# Mutations in an antibody Fv against a UPF0033 domain-containing protein

Target, from unclassified Candidatus Omnitrophota: MPIIPKLRVDHSLDVRGVARPESYRKAVAQLQAMEENEVLELHLDEGEALNTIPYGLRAEGHEILISEPATTGVRLLVRKRALLT

Starting Fv: VH: QVQLVQSGAEVKKPGSSVKVSCKASGGILSSIYLSWVRQAPGQGLEWMGWINTLSGETNYAQKFQGRVIITADESSNTAYMELNSLKSEDTAVYYCAKIHVAKDDDGVWVLINAFDIWGQGTMVTVSS VL: DIVLTQTPLSLPVSLGDQASISCRSSQSLLDDDGDSYLHWYLQKPGQSPKLLIYKASNRFSGVPDRFSGSGSGTDFTLKISRVEAEDLGVYFCSQANQEARITFGAGTKLELK

Here is the predicted structure of the unmutated complex.
């Protein structure tokens, strides 16, 4: 039988309250320091951050696995992937 | 608080198509998995398929494979379900619903595949 | 597909009664960790379904403790210890097997005698 998806978080980063472009730069820097297939839990604000950061991270080659509302903001699970394999 | 708001009721002729929208309030679509479920008058619930709203990956119930198209437009926080080649038996209320995702005691994230938030429903009537 | 069979289809009660609703699966719903992905919903007239119980026995946030779920594998039960007027409606069980395909039981109508 197929496995229900279960994802271990390897790193966490909270960028709520961090203005662009610094919020994006912090997320990219964190992902650059990670090993391939490691998972980052990224906590970000709703609105402009949520409408831009996930697409930028996908453009860098990373996978967005989960997007889930929190009490404030949104928690995003991002799998580190190399841009070129 | 995330809410799912669906488009209004529709009356359709057999052989036509319908496209129902589901808009998430409170930001971008709040779940990476969104399902469509329908309910014919006086009948039970029937799962149609889900979409990962960020990747666009879909999974359709076998009954609807080839007739249903589920899409998402993240720029407008809206998902869509299109059902083609309508028949009278497609008369139903169509719901969008968010898949529940939880973090367990060990810090592991799990798709529970239960529907924790439902849209208000959209009545689609197919009649000649 | 996995078939869920609910019994009874109609359950007349008086307020304050205990109510018990059964859901049986055509296949085991156990995952590798021993969890059963069987969920319960209540649909009140004119409303969308609402989640009550997930993974057989876990009460969803805001659900009163008079609701309890039990069972594993193929046989599941939803119990209401003391039925209140707000509990009336149709109860559905749902499965989400590891293939991520979802099916529902036919429903059990909880109604006043």
């Amino acid at each position: 039988m197929p496995i229900i998806p279960k994802l271990r978080v390897d790193h966490s980063l909270d960028v709520r309250g961090v203005a662009r472009p610094e919020s994006y730069r912090k997320a990219v820097a964190q992902l650059q320091a990670m090993e391939e297939n490691e998972v980052l839990e990224l906590h970000l604000d709703e609105g402009e951050a949520l409408n831009t950061i996930p697409y930028g991270l996908r453009a860098e080659g990373h996978e967005i696995l989960i997007s889930e509302p929190a009490t404030t903001g949104v928690r995003l699970l991002v799998r580190k992937r190399a841009l070129l394999t | 608080q995330v809410q799912l708001v669906q488009s209004g009721a529709e009356v359709k002729k057999p052989g036509s198509s319908v496209k129902v929208s589901c808009k998430a309030s409170g930001g971008i679509l709040s779940s990476i998995y969104l399902s469509w479920v329908r309910q014919a008058p006086g009948q039970g619930l029937e799962w149609m398929g889900w979409i990962n709203t960020l990747s666009g990956e879909t999974n359709y119930a076998q009954k609807f494979q080839g007739r249903v198209i589920i899409t998402a437009d993240e720029s407008s926080n809206t998902a869509y379900m299109e059902l083609n080649s309508l028949k009278s038996e497609d008369t139903a209320v169509y719901y969008c619903a968010k898949i529940h995702v939880a973090k367990d005691d060990d810090g592991v994230w799990v798709l529970i595949n239960a529907f924790d938030i439902w849209g208000q429903g959209t009545m689609v009537t197919v009649s000649s | 597909d996995i078939v869920l069979t609910q019994t009874p289809l109609s359950l007349p009660v008086s307020l304050g009664d205990q109510a018990s609703i059964s859901c049986r699966s055509s296949q085991s719903l156990l995952d590798d960790d021993g969890d059963s992905y069987l969920h319960w919903y209540l649909q009140k007239p004119g409303q969308s379904p609402k989640l009550l119980i997930y993974k057989a026995s876990n009460r969803f946030s805001g659900v009163p403790d008079r609701f309890s779920g039990s069972g594993s594998g193929t046989d599941f039960t939803l119990k209401i210890s003391r039925v209140e007027a707000e509990d009336l409606g149709v109860y559905f069980c749902s499965q989400a097997n590891q293939e991520a395909r979802i099916t529902f039981g036919a429903g059990t109508k909880l109604e006043l005698k």

The site spans the target's N-terminal loop (Pro2 to Val9), a strand surface including Glu41, Ile66, Glu68, Arg75 and Leu77, and a helix bearing Leu50, Pro54, Tyr55 and Arg58. Initially, CDR-H3 meets the strands and loop, CDR-H1 the strands and helix, and VL the loop.

Binder residues are marked VH or VL and numbered sequentially along each chain; unmarked residues belong to the target. All structures and binding effects described here are computed, not measured.

## VH Trp109→Leu

VH Trp109 in CDR-H3 lies against Ile66, Glu68, Arg75 and Leu77 and shares a backbone hydrogen bond with Leu7. Leucine is predicted to impair binding severely. No reliable pose emerges, but the smaller side chain plausibly covers too little of this surface.

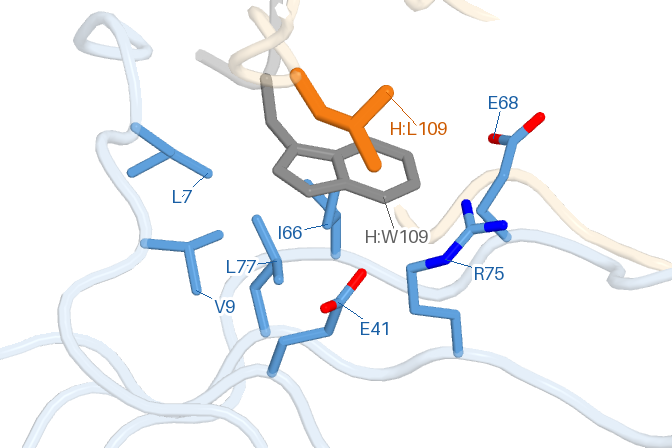
VH Trp109→Leu, with the old side chain gray, the new one orange, and target residues including Ile66, Arg75 and Leu77 blue. In every panel, a dashed line is a polar contact in that particular model; the text goes by what most predictions agree on, which may be fewer bonds.

## VH Ser30→Leu

VH Ser30 in CDR-H1 only grazes Ser67. The mutant is predicted to improve binding and becomes the working design. Leucine reaches Pro54 and its backbone hydrogen-bonds to Ser67, gains that may outweigh VH Ile28 leaving Tyr55.

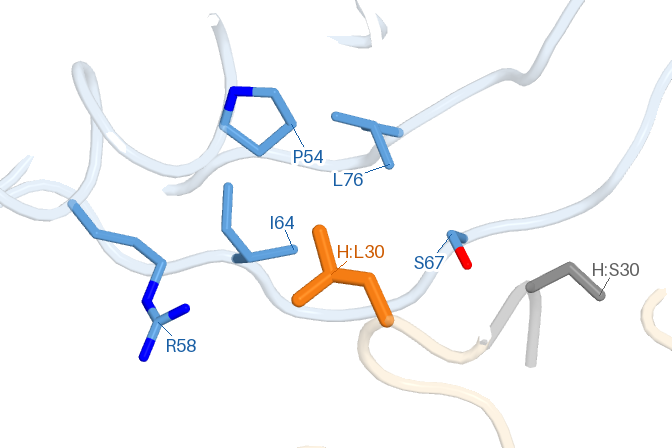
VH Ser30→Leu near Pro54 and Ser67, with the old binder superposed on the new pose.

## VH Leu111→Pro

VH Leu111 in CDR-H3 contacts Pro5 and Ile66. Predicted binding is essentially unchanged, so leucine stays. Proline lies along Pro2, Ile4, Pro5 and Lys6, perhaps offsetting its lost contact with Ile66.

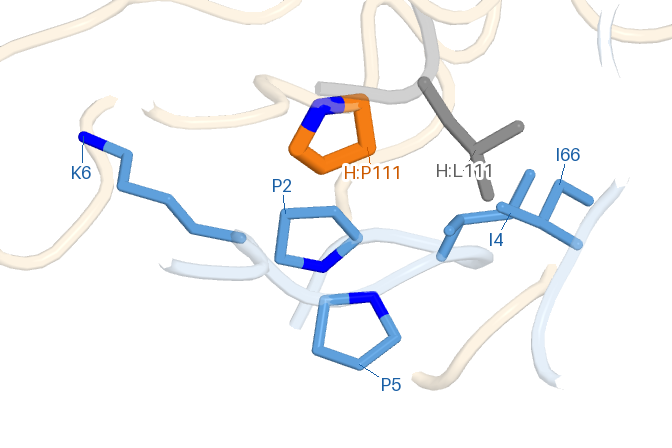
VH Leu111→Pro with Pro2, Ile4, Pro5, Lys6 and Ile66.

## VH Ser31→Gln and VH Trp109→Glu

VH Ser31 in CDR-H1 touches Ile66 and hydrogen-bonds to the Leu65 and Ser67 backbones, while VH Trp109 covers the strands. The pair has little predicted effect and is not kept. Glutamine makes no lasting contact. Glutamate retains Leu7 and Leu77 and, although near the like-charged Glu41, forms a salt bridge with Arg75 that may compensate for the missing ring.

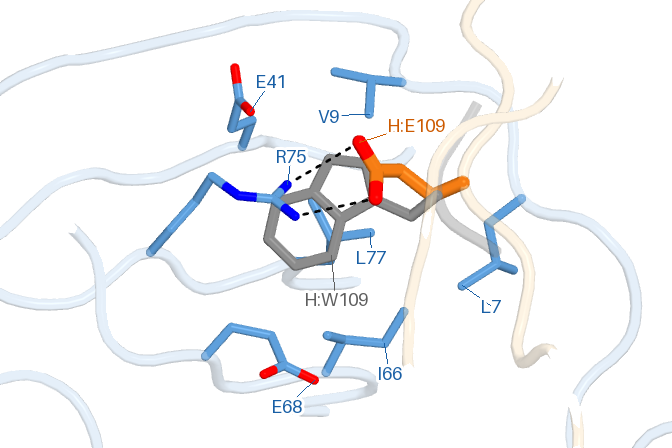
VH Trp109→Glu with Leu7, Glu41, Arg75 and Leu77.

## VH Ser31→Glu

The same serine, bonded to the Leu65–Ser67 backbone, now changes alone. Glutamate is predicted to impair binding greatly. Without a dependable pose the cause is uncertain, though placing a charge against this strand may be costly.

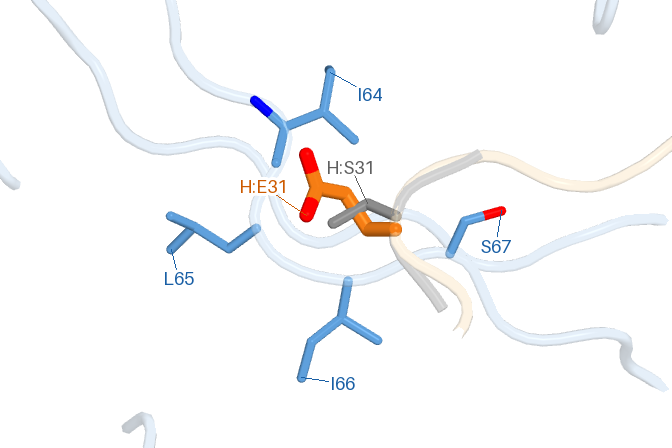
VH Ser31→Glu beside Ile64 to Ser67.

## VH Asn113→Phe and VL Asn97→Leu

VH Asn113 in CDR-H3 brushes Ile4, and VL Asn97 in CDR-L3 has no stable partner. Together the mutations are predicted to improve binding greatly, and both enter the working design. Phenylalanine meets Pro5, leucine meets Pro2 and Ile4, and VH His100 gains a hydrogen bond to Glu68. Nonpolar side chains probably suit this hydrophobic loop better than amides, though neither mutation can be credited alone.

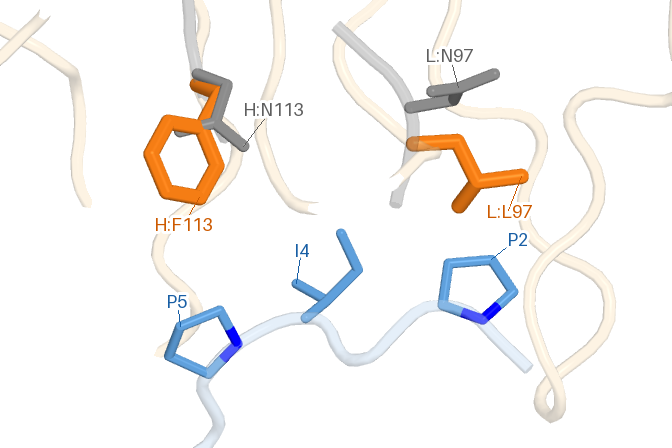
VH Asn113→Phe and VL Asn97→Leu with Pro2, Ile4 and Pro5.

## VH Ile32→Asn, VH Leu54→Ile and VL Gln98→Asn

VH Ile32 grazes Ser67, VH Leu54 in CDR-H2 rests on Ile64, and VL Gln98 lacks a steady contact. This mutant is predicted to impair binding and is dropped. VH Asn32 engages Ile66 and the Ser67 backbone, but VH Ile54 only skims Arg58 and Ile64, and VH His100 loses its bond to Glu68. The losses may outweigh the gains.

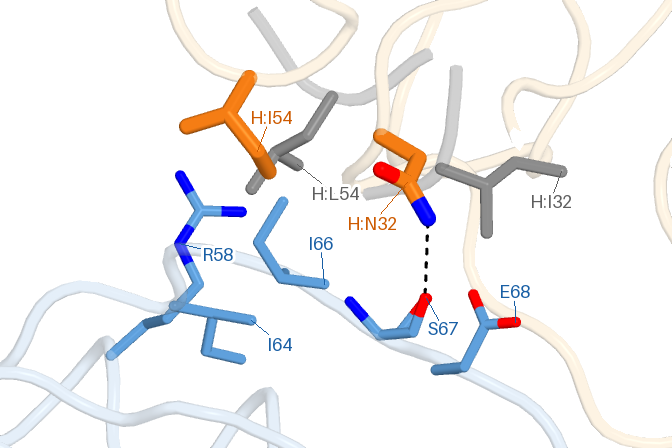
VH Leu54→Ile and VH Ile32→Asn with Arg58, Ile64, Ile66 and Ser67.

## VH Ser31→Val, VH Leu54→Ile and VL Gln98→Asn

VH Ser31 holds the Leu65–Ser67 strand, VH Leu54 touches Ile64, and VL Gln98 is unengaged. The combination is predicted to improve binding, and all three mutations join the working design. The new side chains make little or no contact, but VH Leu29 now settles on Leu50, Pro54 and Tyr55. This helix packing may explain the gain, even as VH Phe113 leaves Pro5.

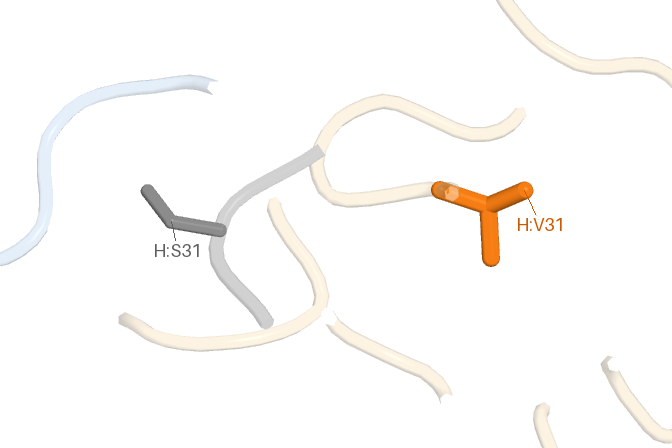
VH Ser31→Val, with the old binder superposed on the new pose.

## VH Trp109→Leu in the current working design

VH Trp109 now spans Glu41, Ile66, Ser67, Glu68, Arg75 and Leu77. Leucine is again predicted to impair binding severely. It keeps only Leu77 and the Leu7 backbone bond, and VH Leu111 loses its backbone bond to Pro5. Leucine apparently supplies neither tryptophan's breadth nor glutamate's charge pairing.

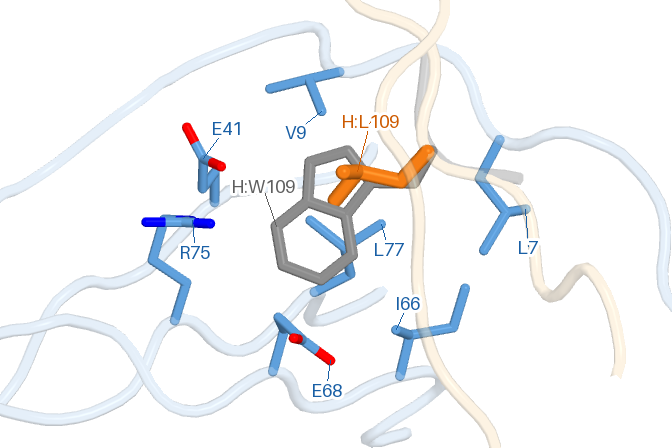
VH Trp109→Leu with Leu7, Ile66, Arg75 and Leu77.

## VH Tyr33→Asp

VH Tyr33 in CDR-H1 leans on Ile66. Aspartate is predicted to impair binding sharply. It finds no stable partner, and the bond between VH Leu111 and Pro5 disappears. A short, charged side chain is probably a poor cover for Ile66.

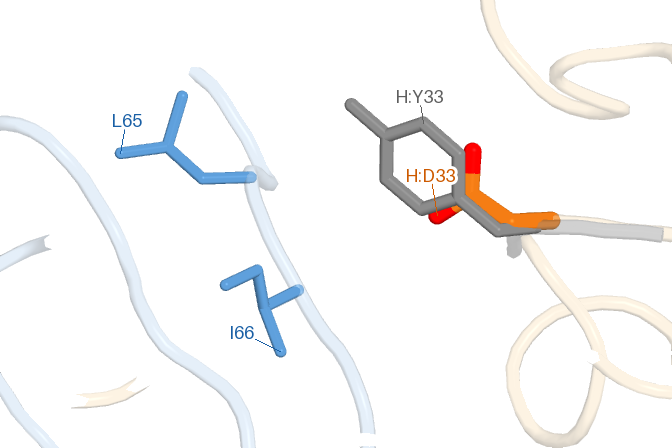
VH Tyr33→Asp with Leu65 and Ile66.

## VH Ile28→Leu, VH Leu29→Lys and VL Asp33→Ser

VH Ile28 brushes Tyr55, VH Leu29 covers Leu50, Pro54 and Tyr55, and VL Asp33 forms a salt bridge with Lys6. The mutant is predicted to impair binding strongly. VH Leu28 disengages, lysine keeps Leu50 but trades Pro54 and Tyr55 for a hydrogen bond to Asn51, and serine only hydrogen-bonds to Lys6. Lost packing and lost charge pairing could both contribute.

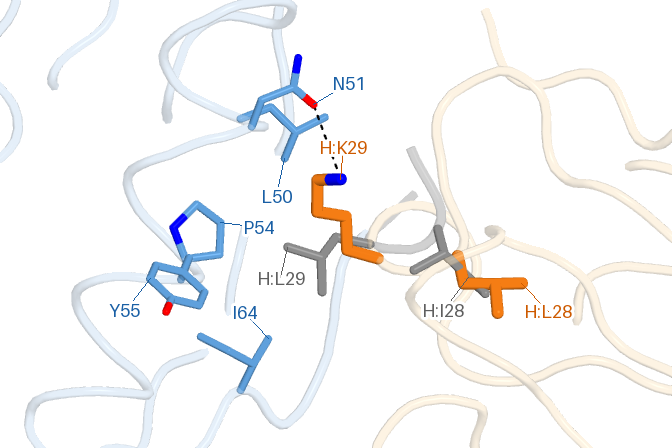
VH Leu29→Lys and VH Ile28→Leu with Leu50, Asn51, Pro54 and Tyr55.

## VH Lys98→Phe

VH Lys98, at the base of CDR-H3, contacts Pro69. Phenylalanine is predicted to impair binding greatly. No trustworthy pose is available to show whether ring bulk or lost charge is responsible.

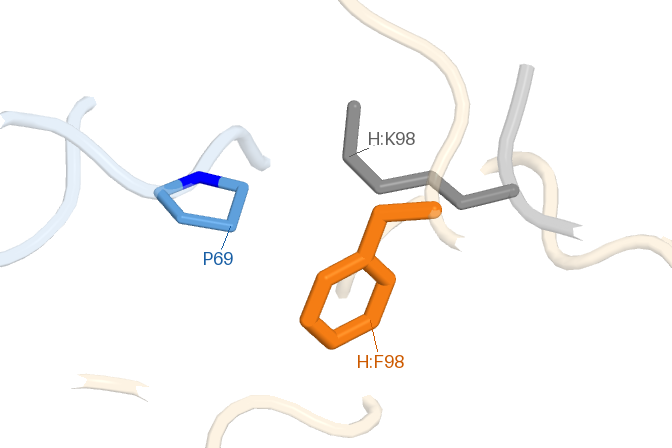
VH Lys98→Phe beside Pro69.

## VH Leu30→Val and VH Leu111→Gly

VH Leu30 now contacts Leu50 and Val74, while VH Leu111 covers Pro5 and Ile66 and bonds to the Pro5 backbone. Shortening both is predicted to impair binding severely. The Fv shifts, leaving valine grazing Arg58 and Ser67 and glycine grazing Ile4. One or both leucines probably help seat the binder.

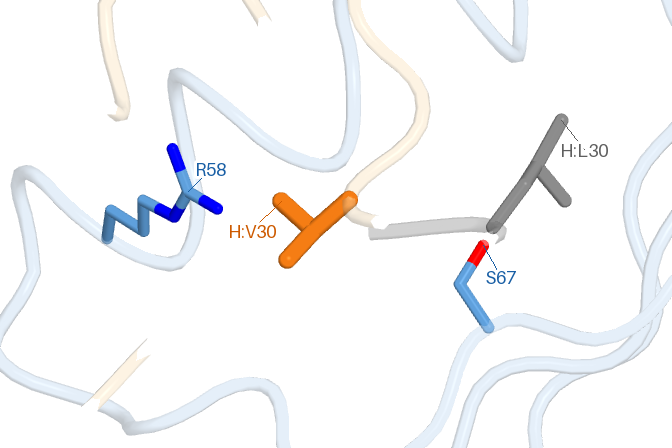
VH Leu30→Val near Arg58 and Ser67, with the old binder superposed on the new pose.

## VH Ile54→Val

VH Ile54 only skims Arg58. Valine leaves predicted binding about the same and is not adopted. Its contacts with Arg58 and Ile64 are similarly faint, suggesting a peripheral position.

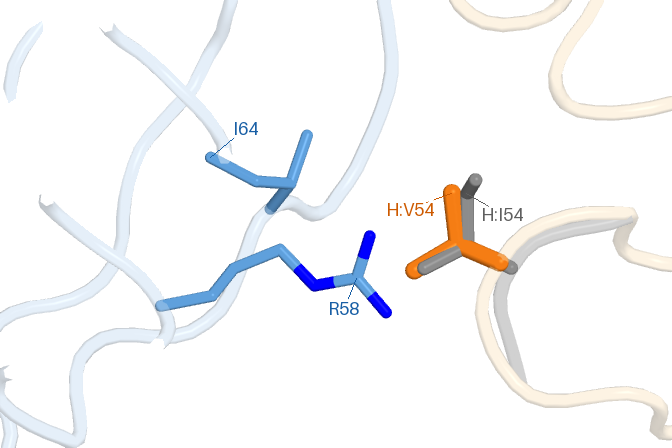
VH Ile54→Val with Arg58 and Ile64.

## VH Asn52→Leu

VH Asn52 in CDR-H2 lightly touches Leu65. The mutation is predicted to impair binding. Leucine makes no persistent contact, VH Ile54 closes on Arg58 and Ile64, and VH Val108 leaves Arg8. These changes do not clearly explain the result.

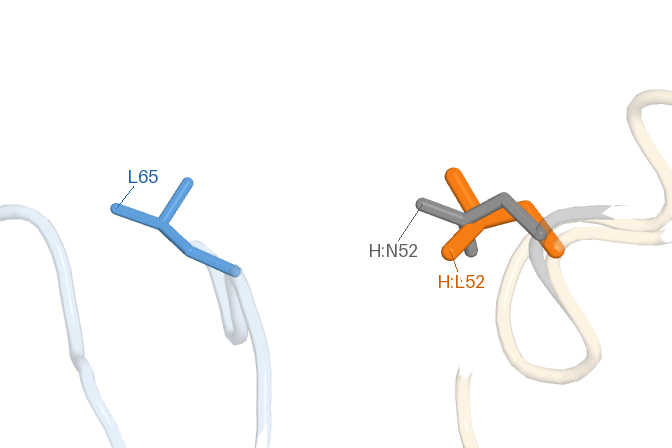
VH Asn52→Leu beside Leu65.

## VH Leu29→Ile, VH Tyr33→Phe and VH Lys98→Arg

VH Leu29 covers the helix and hydrogen-bonds to Ser67 through its backbone, VH Tyr33 meets Ile66, and VH Lys98 meets Pro69. These conservative mutations are together predicted to impair binding strongly. Isoleucine loses Pro54, Tyr55 and the hydrogen bond, phenylalanine merely brushes Leu65, and arginine pairs with Glu68. That salt bridge apparently cannot repay the lost packing.

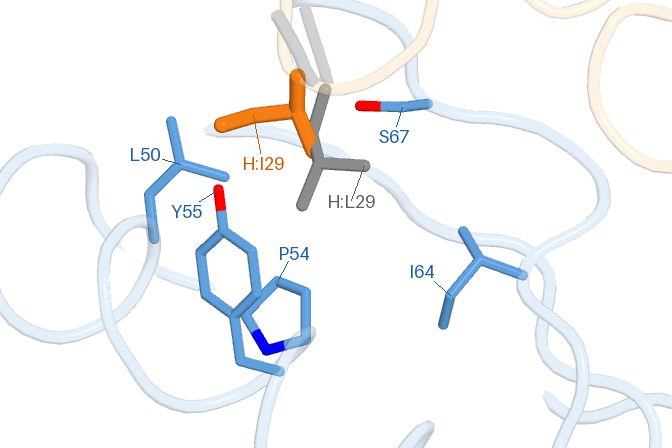
VH Leu29→Ile with Leu50, Pro54, Tyr55 and Ser67.

## VH Ile32→Val and VH Lys98→Glu

VH Ile32 rests on Ile66 and Ser67, and VH Lys98 on Pro69. The pair is predicted to impair binding greatly. No reliable pose results, so repulsion between the new glutamate and Glu68 is only a possibility.

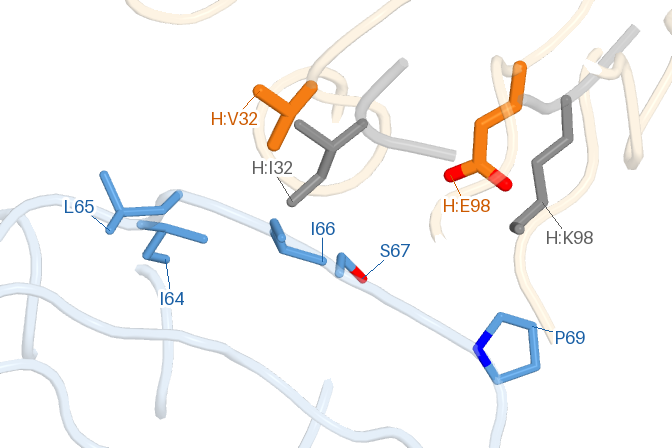
VH Ile32→Val and VH Lys98→Glu with Ile66, Ser67 and Pro69.

## The final design and what the target favors

The best design carries VH Ser30→Leu, VH Ser31→Val, VH Leu54→Ile, VH Asn113→Phe, VL Asn97→Leu and VL Gln98→Asn. Its interface is confidently modelled, and it is predicted to bind far better than the starting Fv.

Final Fv: VH: QVQLVQSGAEVKKPGSSVKVSCKASGGILLVIYLSWVRQAPGQGLEWMGWINTISGETNYAQKFQGRVIITADESSNTAYMELNSLKSEDTAVYYCAKIHVAKDDDGVWVLIFAFDIWGQGTMVTVSS VL: DIVLTQTPLSLPVSLGDQASISCRSSQSLLDDDGDSYLHWYLQKPGQSPKLLIYKASNRFSGVPDRFSGSGSGTDFTLKISRVEAEDLGVYFCSQALNEARITFGAGTKLELK

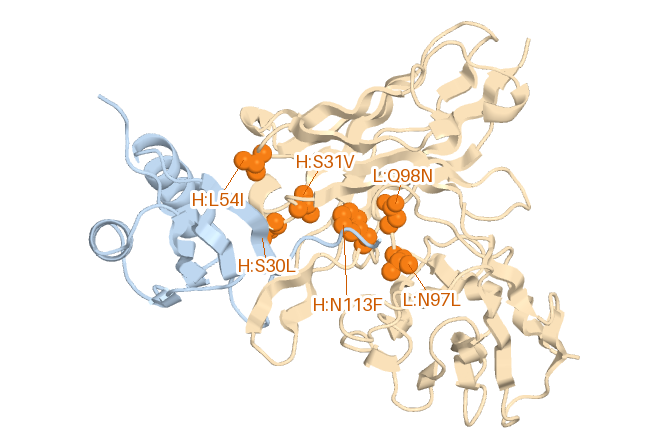
The final complex, with the target pale blue, the binder pale orange and the mutated side chains as orange spheres.

The predictions favor nonpolar cover across the helix, strands and loop. At the helix, this means leucines at VH 29 and VH 30. On the strands, VH Ile32, VH Tyr33 and VH Val101 surround Ile66, while VH Trp109 provides a broad ring. At the N-terminal loop, they favor hydrophobic residues at VH 113 and VL 97, tested only together, alongside backbone bonds from VH Trp109 and VH Leu111.

Complementary charges border these patches: VL Asp31 and VL Asp33 with Lys6, VH Glu74 with Arg58, and VH Lys103 with Glu41. The predictions also favor keeping VH Lys98 and VH Asn52, and tolerate valine at VH 54 or proline at VH 111. They argue against leucine at VH 109, glutamate at VH 31, aspartate at VH 33, and combinations that pull CDR-H1 off the helix.